# Reshaping an Antibody Fv Against a Proteasome Regulatory Subunit

The target is the ATP-dependent 26S proteasome regulatory subunit from Methanosarcinaceae, possibly one domain of it.

Target sequence: MTKAGLWMRKRALIDTEPSITDEKAVEILKEFMSSQPPIGEEKASTVKVLSSSLVWKEDNEDKTRLAWWIRFIDSSFERDDSLPASVLIDAHSGEMLLFDYSRN

Starting antibody Fv, VH then VL: VH: QVQLVQSGAEVKKPGASVKVSCKASGYTFTDYSIHWVRQAPGQGLEWMGWIHNKYGQKNYTQMFQGRVTMTRDTSISTAYMEVSRLRSDDTAVYYCAREGTRKKPYGAFDVWGKGTTVTVSS VL: QSALTQPPSASGSPGQSVTISCTGTSSDVGGYDYVSWYQQHPGKAPKLMIYEVSKRPSGVPDRFSGSKSGNTASLTVSGLQAEDEADYYCSSVNNSLIWVFGGGTKLTVL

Predicted structure:
Amino acid sequence: MTKAGLWMRKRALIDTEPSITDEKAVEILKEFMSSQPPIGEEKASTVKVLSSSLVWKEDNEDKTRLAWWIRFIDSSFERDDSLPASVLIDAHSGEMLLFDYSRN
Amino acid sequence: QVQLVQSGAEVKKPGASVKVSCKASGYTFTDYSIHWVRQAPGQGLEWMGWIHNKYGQKNYTQMFQGRVTMTRDTSISTAYMEVSRLRSDDTAVYYCAREGTRKKPYGAFDVWGKGTTVTVSS
Amino acid sequence: QSALTQPPSASGSPGQSVTISCTGTSSDVGGYDYVSWYQQHPGKAPKLMIYEVSKRPSGVPDRFSGSKSGNTASLTVSGLQAEDEADYYCSSVNNSLIWVFGGGTKLTVL
């Protein structure tokens, strides 16, 4: 492997490797929820994470971003037929790219 | 002093875009969100959307999906709102207002800009 | 999506009390305690009068009070003064983080 080839592989690896863990992404989610009306601190403390996985998300400016896709519920989810909430958190910056929190 | 300073009045033709800025001072920008509210002449207040200054979460009213973009630059404590494909019924005063998220008053707009008049005419 | 429902006008004489209603749904006004009220004089930006249903920000006189029951919030202005003549808007938020204003009430002091 040439030095140029190694540099290219290092660039590609950085682009595909998260800078934040899924634990940090969940922490960001809970911090947002605890301060955001109408959710608030009480509901945020009841968050139960169902899954976390890395996905690629195209943003508004046609840039592809590596993101944590976190599926979760909280105490406002009455269990039975509700779809879980989800969030996409940029795996490098921690920016919240999508927050789907509709409960019915 | 806590204040929101908006960019100046704009006159636009139908089909153009407008971008209004809202510069915050006197408080920690990332402790709050910025909302955009417009008011057509003689009409009531219409909520357009918001952005969380810390986390970047944003929502728009259905009517503006696909036509509005709300952004912020935390390094200069400034929020922006851009409306594309302007129509004559977009003529309004556009306000920015802060929402307390980590500080009181929660879920309400305690500080408003003075408004930016956008006139869309041919 | 849909505006909260307010009466288009209200009136009272100096010293009287007036109550302005704001009706939403169980998904906004009825579901959460994040109802706020704004006063707007002609040509001016709105001013926050009430937040969290019944709380007054610093500098708002205690003759302005708020409450709610079910899906309807109320702003009561007691001891009416000429300066209270303005437009009044309620606002609420739902669990999708969408805010909405009421249609506004023009308060006239007779």

Every structure here is modelled, and every verdict on binding is a prediction computed from the modelled interface, not a measurement. Residues are numbered sequentially along each chain shown; binder residues carry the label VH or VL, and unlabelled residues belong to the target.

## CDR-H3 and CDR-L3 around P37

The first step is VH Y106G, in CDR-H3. Y106 sits at the edge of the interface, only grazing P37. The replacement is predicted to be harmless but brings no gain, so the working design keeps Y106. G106 grazes P37 just as lightly, which suggests that the tyrosine ring was contributing little here.

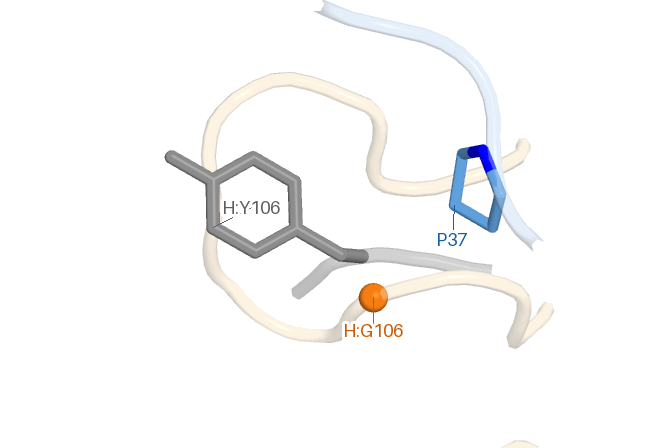
Close-up of VH Y106G beside P37, with the old side chain in gray, the new one in orange and the target in blue. Throughout, dashed lines are the polar contacts of just the one model drawn; the description keeps to bonds found in a majority of the models.

Next comes VL W99E, in CDR-L3. W99 lies near Q36 and P37, in light contact with both. The replacement is predicted to be severely damaging, and W99 stays. With E99 the model no longer places the antibody on the target with confidence, so there are no new contacts to interpret. A likely reason is that a charged side chain is a poor substitute for a large aromatic one beside a proline.

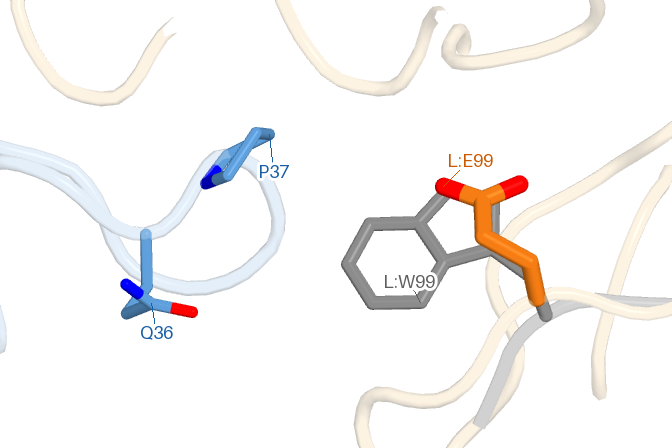
Close-up of VL W99E near Q36 and P37.

The third step returns to CDR-H3 with VH Y106R, replacing the same tyrosine that grazes P37. This version scores above the working design, and R106 is carried forward. R106 itself touches P37 no more than Y106 did. What changes is nearby: VH T101 now rests against S35, and VH R102 hydrogen-bonds to S34 and also lies against S35. The arginine may favor this arrangement of the loop indirectly, but the contacts do not show how.

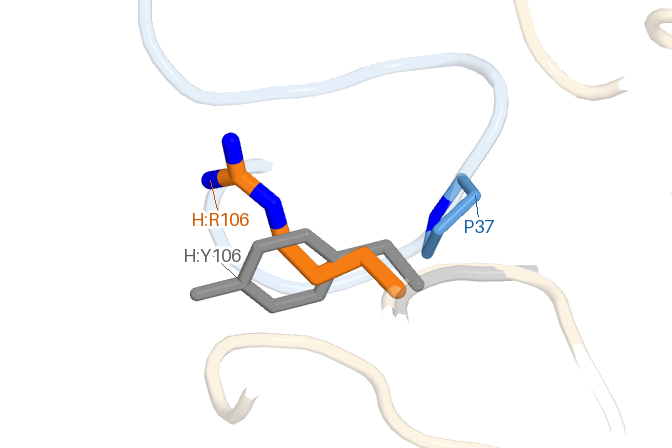
Close-up of VH Y106R beside P37.

Two replacements are then made together: VH E99D in CDR-H3 and VL N95D in CDR-L3. VH E99 hydrogen-bonds to Q36, while VL N95 lies lightly against P38, Y101 and R103. The pair is expected to hurt badly, and neither replacement is kept. The model again loses its confident placement of the antibody. Aspartate is one carbon shorter than glutamate, so D99 may fall short of Q36, but this step cannot say which replacement does the harm.

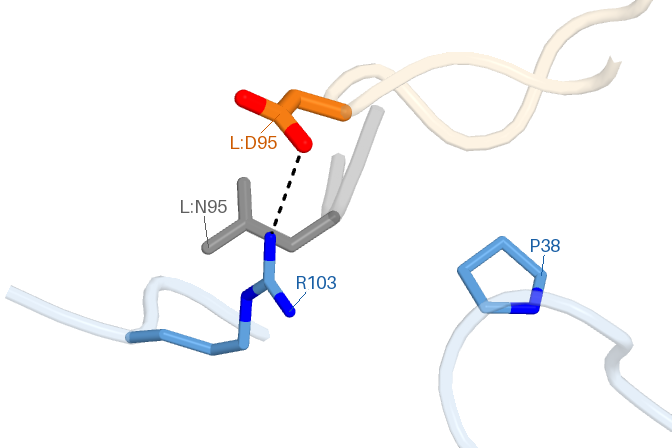
Close-up of VL N95D, one of the two replacements, near P38 and R103.

## CDR-H2 beside E95, and CDR-L3 against F32 and F99

The next step is VH G56E, in CDR-H2. G56 has no side chain and passes close to E95 and M96 with only slight contact. The replacement scores far below the working design, which keeps its glycine. No confident placement survives. One likely cost is the new negative charge brought close to E95, which is also negative.

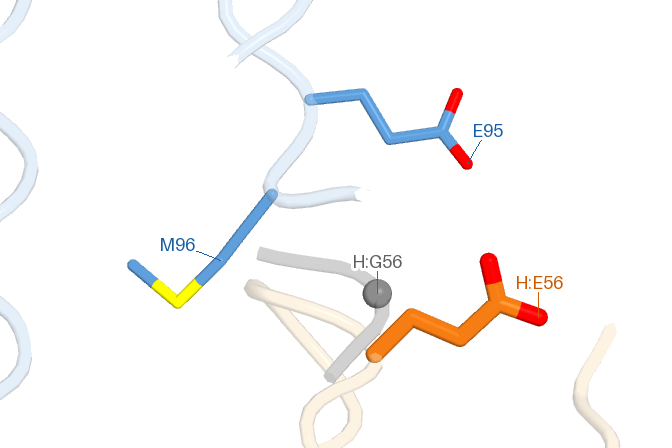
Close-up of VH G56E near E95 and M96.

VL L97Q changes the center of CDR-L3. L97 nestles against F32, Q36 and F99, a largely greasy surface. The prediction is strongly harmful, and L97 remains. Q97 now leans on P38 instead. VH R102 gains a salt bridge with E31, VH R106 reaches S35 and VL V93 reaches P37, yet VH E99 loses its hydrogen bond to Q36, and contacts from VH Y55 to M96 and VH T101 to S35 also disappear. A polar amide is probably a poor match for the two phenylalanines.

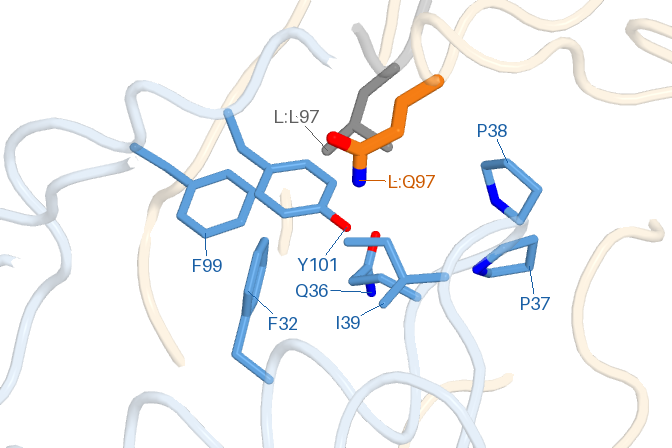
Close-up of VL L97Q, with F32, Q36, P37, P38, I39, F99 and Y101 drawn.

VH G56I revisits the glycine beside E95 and M96, this time with a greasy, uncharged side chain. It is predicted to be highly damaging, so G56 stays. Here too the model finds no placement it trusts. Charge cannot be the explanation for isoleucine; more likely, this spot has little room for a bulky side chain.

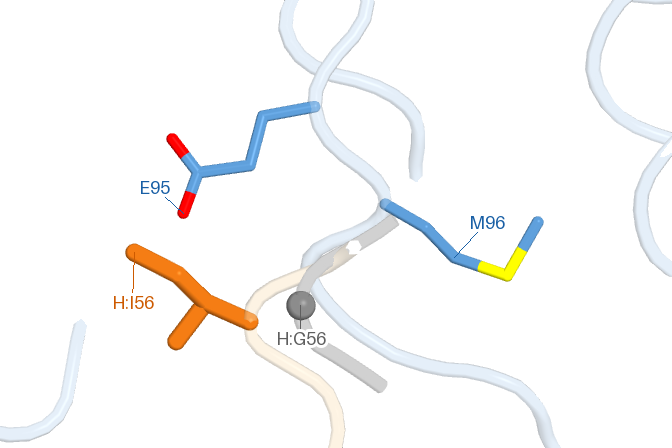
Close-up of VH G56I near E95 and M96.

## CDR-H3 and CDR-L3 over the prolines

VH E99Y replaces the glutamate whose hydrogen bond reaches Q36. The change is predicted to be advantageous, and Y99 joins the working design. Y99 gives up the bond to Q36 and lies against P37 instead. Elsewhere, the side chain of VL N95 gains a hydrogen bond to the backbone of R103, while VH Y55 loses its contact with M96. A large side chain that is part greasy ring, part polar hydroxyl appears to suit the surface around P37.

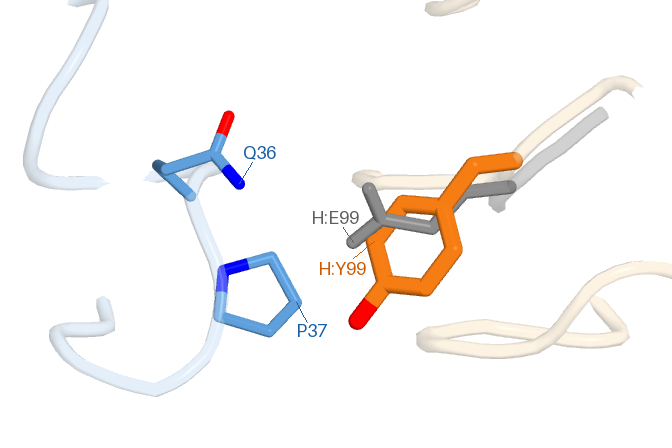
Close-up of VH E99Y, with Q36 and P37 drawn.

VH Y99D now puts a short acid where the tyrosine covers P37. The result falls far below the working design, and Y99 is retained. D99 makes no lasting contact with the target. VH T101 also loses S35 and P37, and VH R102 loses its hydrogen bond to S34. A small charged side chain probably cannot replace the tyrosine's cover over P37.

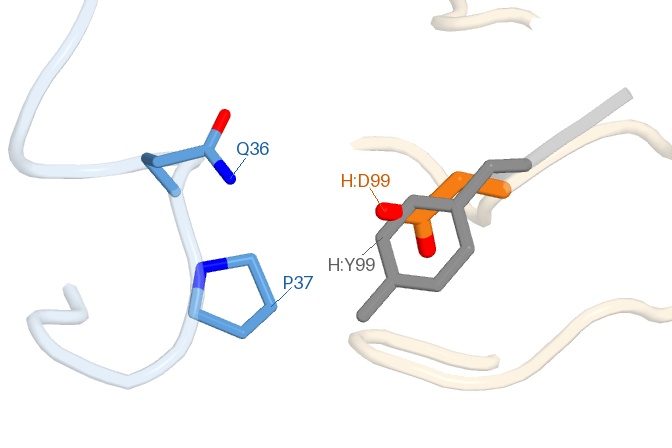
Close-up of VH Y99D, with Q36 and P37 drawn.

VL V93Y enlarges a small CDR-L3 side chain that rests against P38. It is expected to hurt severely, so the valine stays. The model cannot settle on a confident placement with Y93. Crowding is a reasonable suspicion, since tyrosine is much larger than valine.

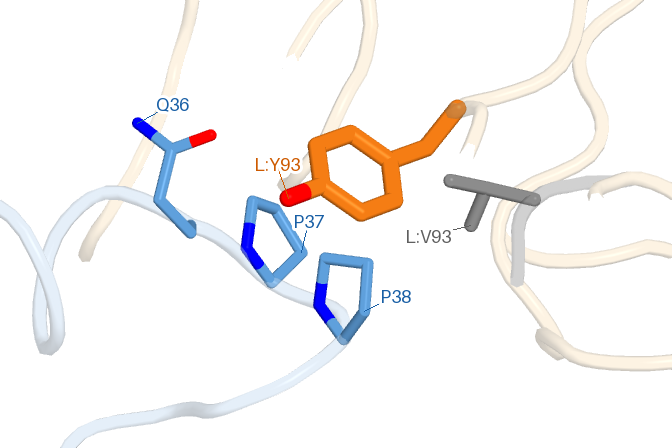
Close-up of VL V93Y near Q36, P37 and P38.

VH Y99F removes only the hydroxyl from the tyrosine that lies against P37. Despite its small size, the change is predicted to be very harmful, and Y99 stays. F99 merely skims Q36 and P37. VH R102 gains a salt bridge with E41, and VL L97 picks up I39 and Y101 but loses F32; VH T101 lets go of S35, and VL N95 loses its bond to the R103 backbone. A greasy ring alone is evidently not enough in the model, though Y99 shows no hydrogen bond that would explain why its hydroxyl matters.

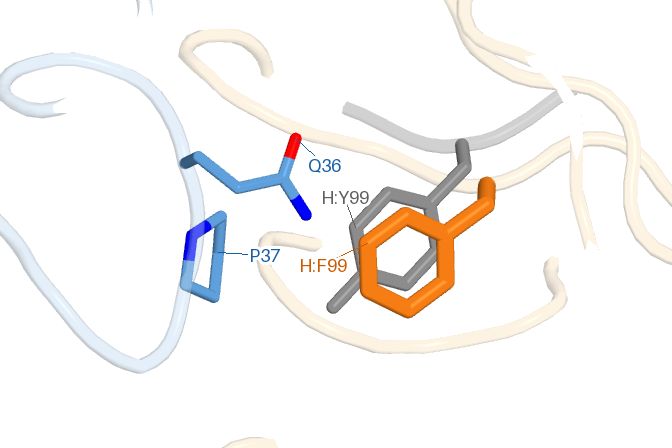
Close-up of VH Y99F, with Q36 and P37 drawn.

## CDR-L1 against P37 and P38

VL Y32W exchanges one aromatic side chain for a larger one. Y32 lies against P38. The replacement scores far below the working design, and Y32 is kept. W32 touches more of the target, namely P38, I39, Y101 and R103, but the whole antibody shifts. New polar contacts form at N60, E61 and the backbone of P37, while VH H52 loses F32 and VH Y55 loses both I28 and F32. The larger ring system probably does not fit without this shift, which costs the CDR-H2 contacts.

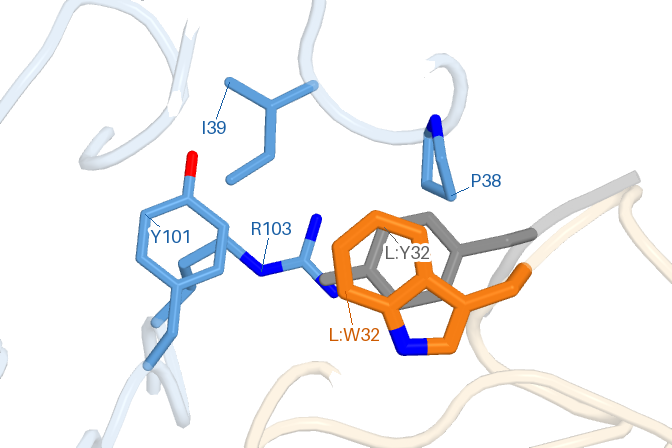
Close-up of VL Y32W near P38, I39, Y101 and R103, with the old binder laid onto the new pose.

VL Y34Q alters the neighboring tyrosine, which rests against both P37 and P38. The prediction is again severely damaging, and Y34 remains. Q34 still touches both prolines, and VH R102 even gains salt bridges with E31 and E41. VL L97 adds P38, but both it and VH W50 lose Q36. An amide is likely a weaker partner for prolines than an aromatic ring.

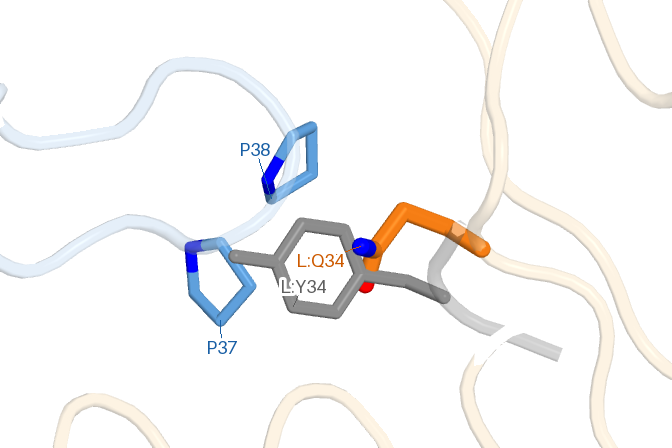
Close-up of VL Y34Q against P37 and P38.

## CDR-H2, CDR-H3 and the R103 edge

VH G56Q tries a polar, uncharged side chain at the glycine beside E95 and M96. It is predicted to be harmful, though less drastically than glutamate or isoleucine there, and G56 is kept. Q56 settles against E95, but VH R72 loses its salt bridge with that same residue, and VL N95 loses its bond to the R103 backbone. Trading a charge pair for a neutral contact is a plausible cost.

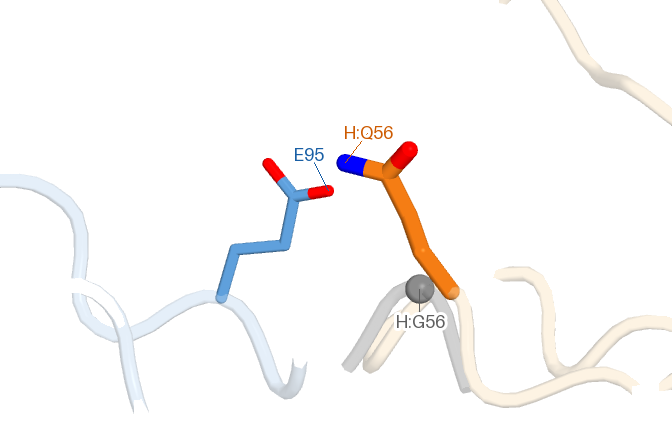
Close-up of VH G56Q beside E95.

VH T101K lengthens and charges a small CDR-H3 side chain that touches S35 and P37. The outcome is expected to be much worse, so T101 stays. K101 keeps S35 but loses P37. VH R102 gains salt bridges with E31 and E41, which do not rescue the prediction. A long charged side chain is probably a poor match for P37.

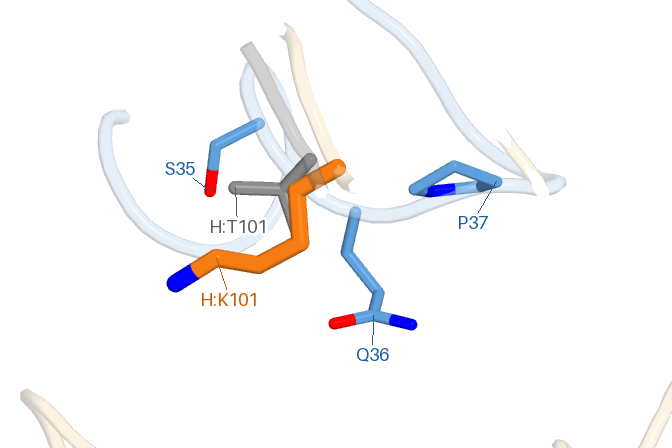
Close-up of VH T101K near S35, Q36 and P37.

VH Q57L and VL N95E are made together. In CDR-H2, Q57 lies against F32 and M96, and its side chain hydrogen-bonds to the backbone of F99. In CDR-L3, N95 lies against R103 and its side chain bonds to that residue's backbone. The pair is predicted to be helpful, and both replacements are carried forward. L57 covers F32, M96, L98 and F99; E95 forms a salt bridge with R103 and touches Y101. VH Y55 also regains M96. Greasy contact and opposite charges offer sensible reasons, but the two contributions cannot be separated.

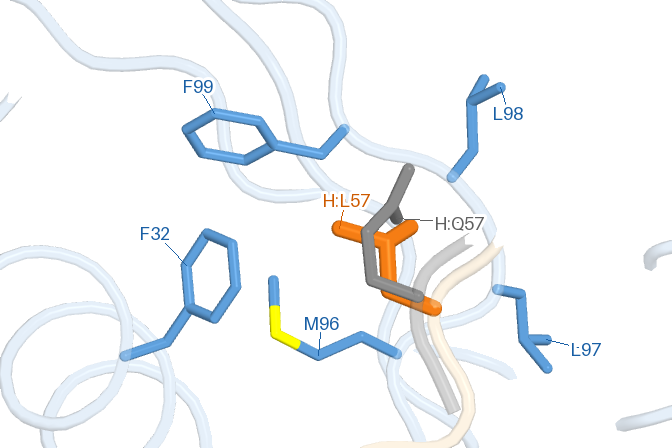
Close-up of VH Q57L, one of the two replacements, with F32, M96, L97, L98 and F99 drawn.

## The finished interface

The overall best is the working design after this paired step. It carries VH Q57L, E99Y and Y106R with VL N95E, and it is predicted to be far better than the starting antibody.

Final design, VH then VL: VH: QVQLVQSGAEVKKPGASVKVSCKASGYTFTDYSIHWVRQAPGQGLEWMGWIHNKYGLKNYTQMFQGRVTMTRDTSISTAYMEVSRLRSDDTAVYYCARYGTRKKPRGAFDVWGKGTTVTVSS VL: QSALTQPPSASGSPGQSVTISCTGTSSDVGGYDYVSWYQQHPGKAPKLMIYEVSKRPSGVPDRFSGSKSGNTASLTVSGLQAEDEADYYCSSVNESLIWVFGGGTKLTVL

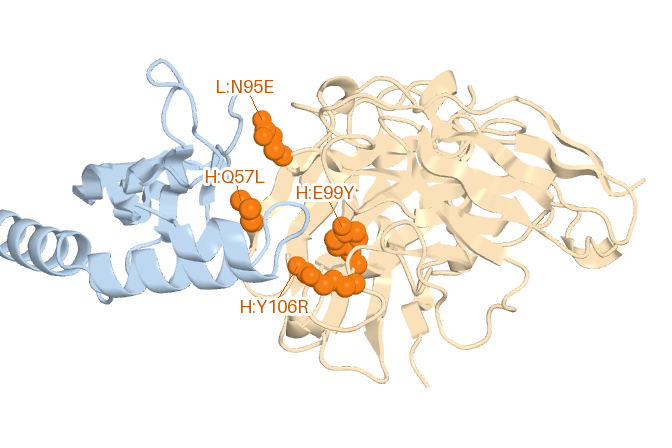
The whole final complex, with the target in pale blue, the binder in pale orange and the side chains that differ from the start as orange spheres.

## What this target wants from a binder

The predictions favor a greasy core around F32 and F99. VL L97 belongs there, and glutamine does not replace it. VH L57 extends that core toward M96 and L98, although its benefit was seen only alongside VL E95. VH W50, H52 and Y55 also line this region, but no replacement tested them.

Over P37 and P38, the predictions favor particular side chains rather than simply more contact: tyrosine at VL 32 and 34, valine at VL 93, threonine at VH 101 and tryptophan at VL 99. At VH 99, tyrosine is preferred over glutamate, while aspartate and phenylalanine both fare badly.

Charge appears useful at the edges. VH R72 pairs with E95, and VL E95 pairs with R103, though the value of VL E95 is not isolated. Aspartate at that VL position failed only in company with another replacement, so its own effect is unknown. Arginine at VH 106 is favored for reasons its contacts leave unclear.

The clearest thing to avoid is a side chain at VH 56: glutamate, isoleucine and glutamine all lower the prediction. New salt bridges are also no guarantee, since several far weaker variants gain them at VH R102 while disturbing contacts elsewhere.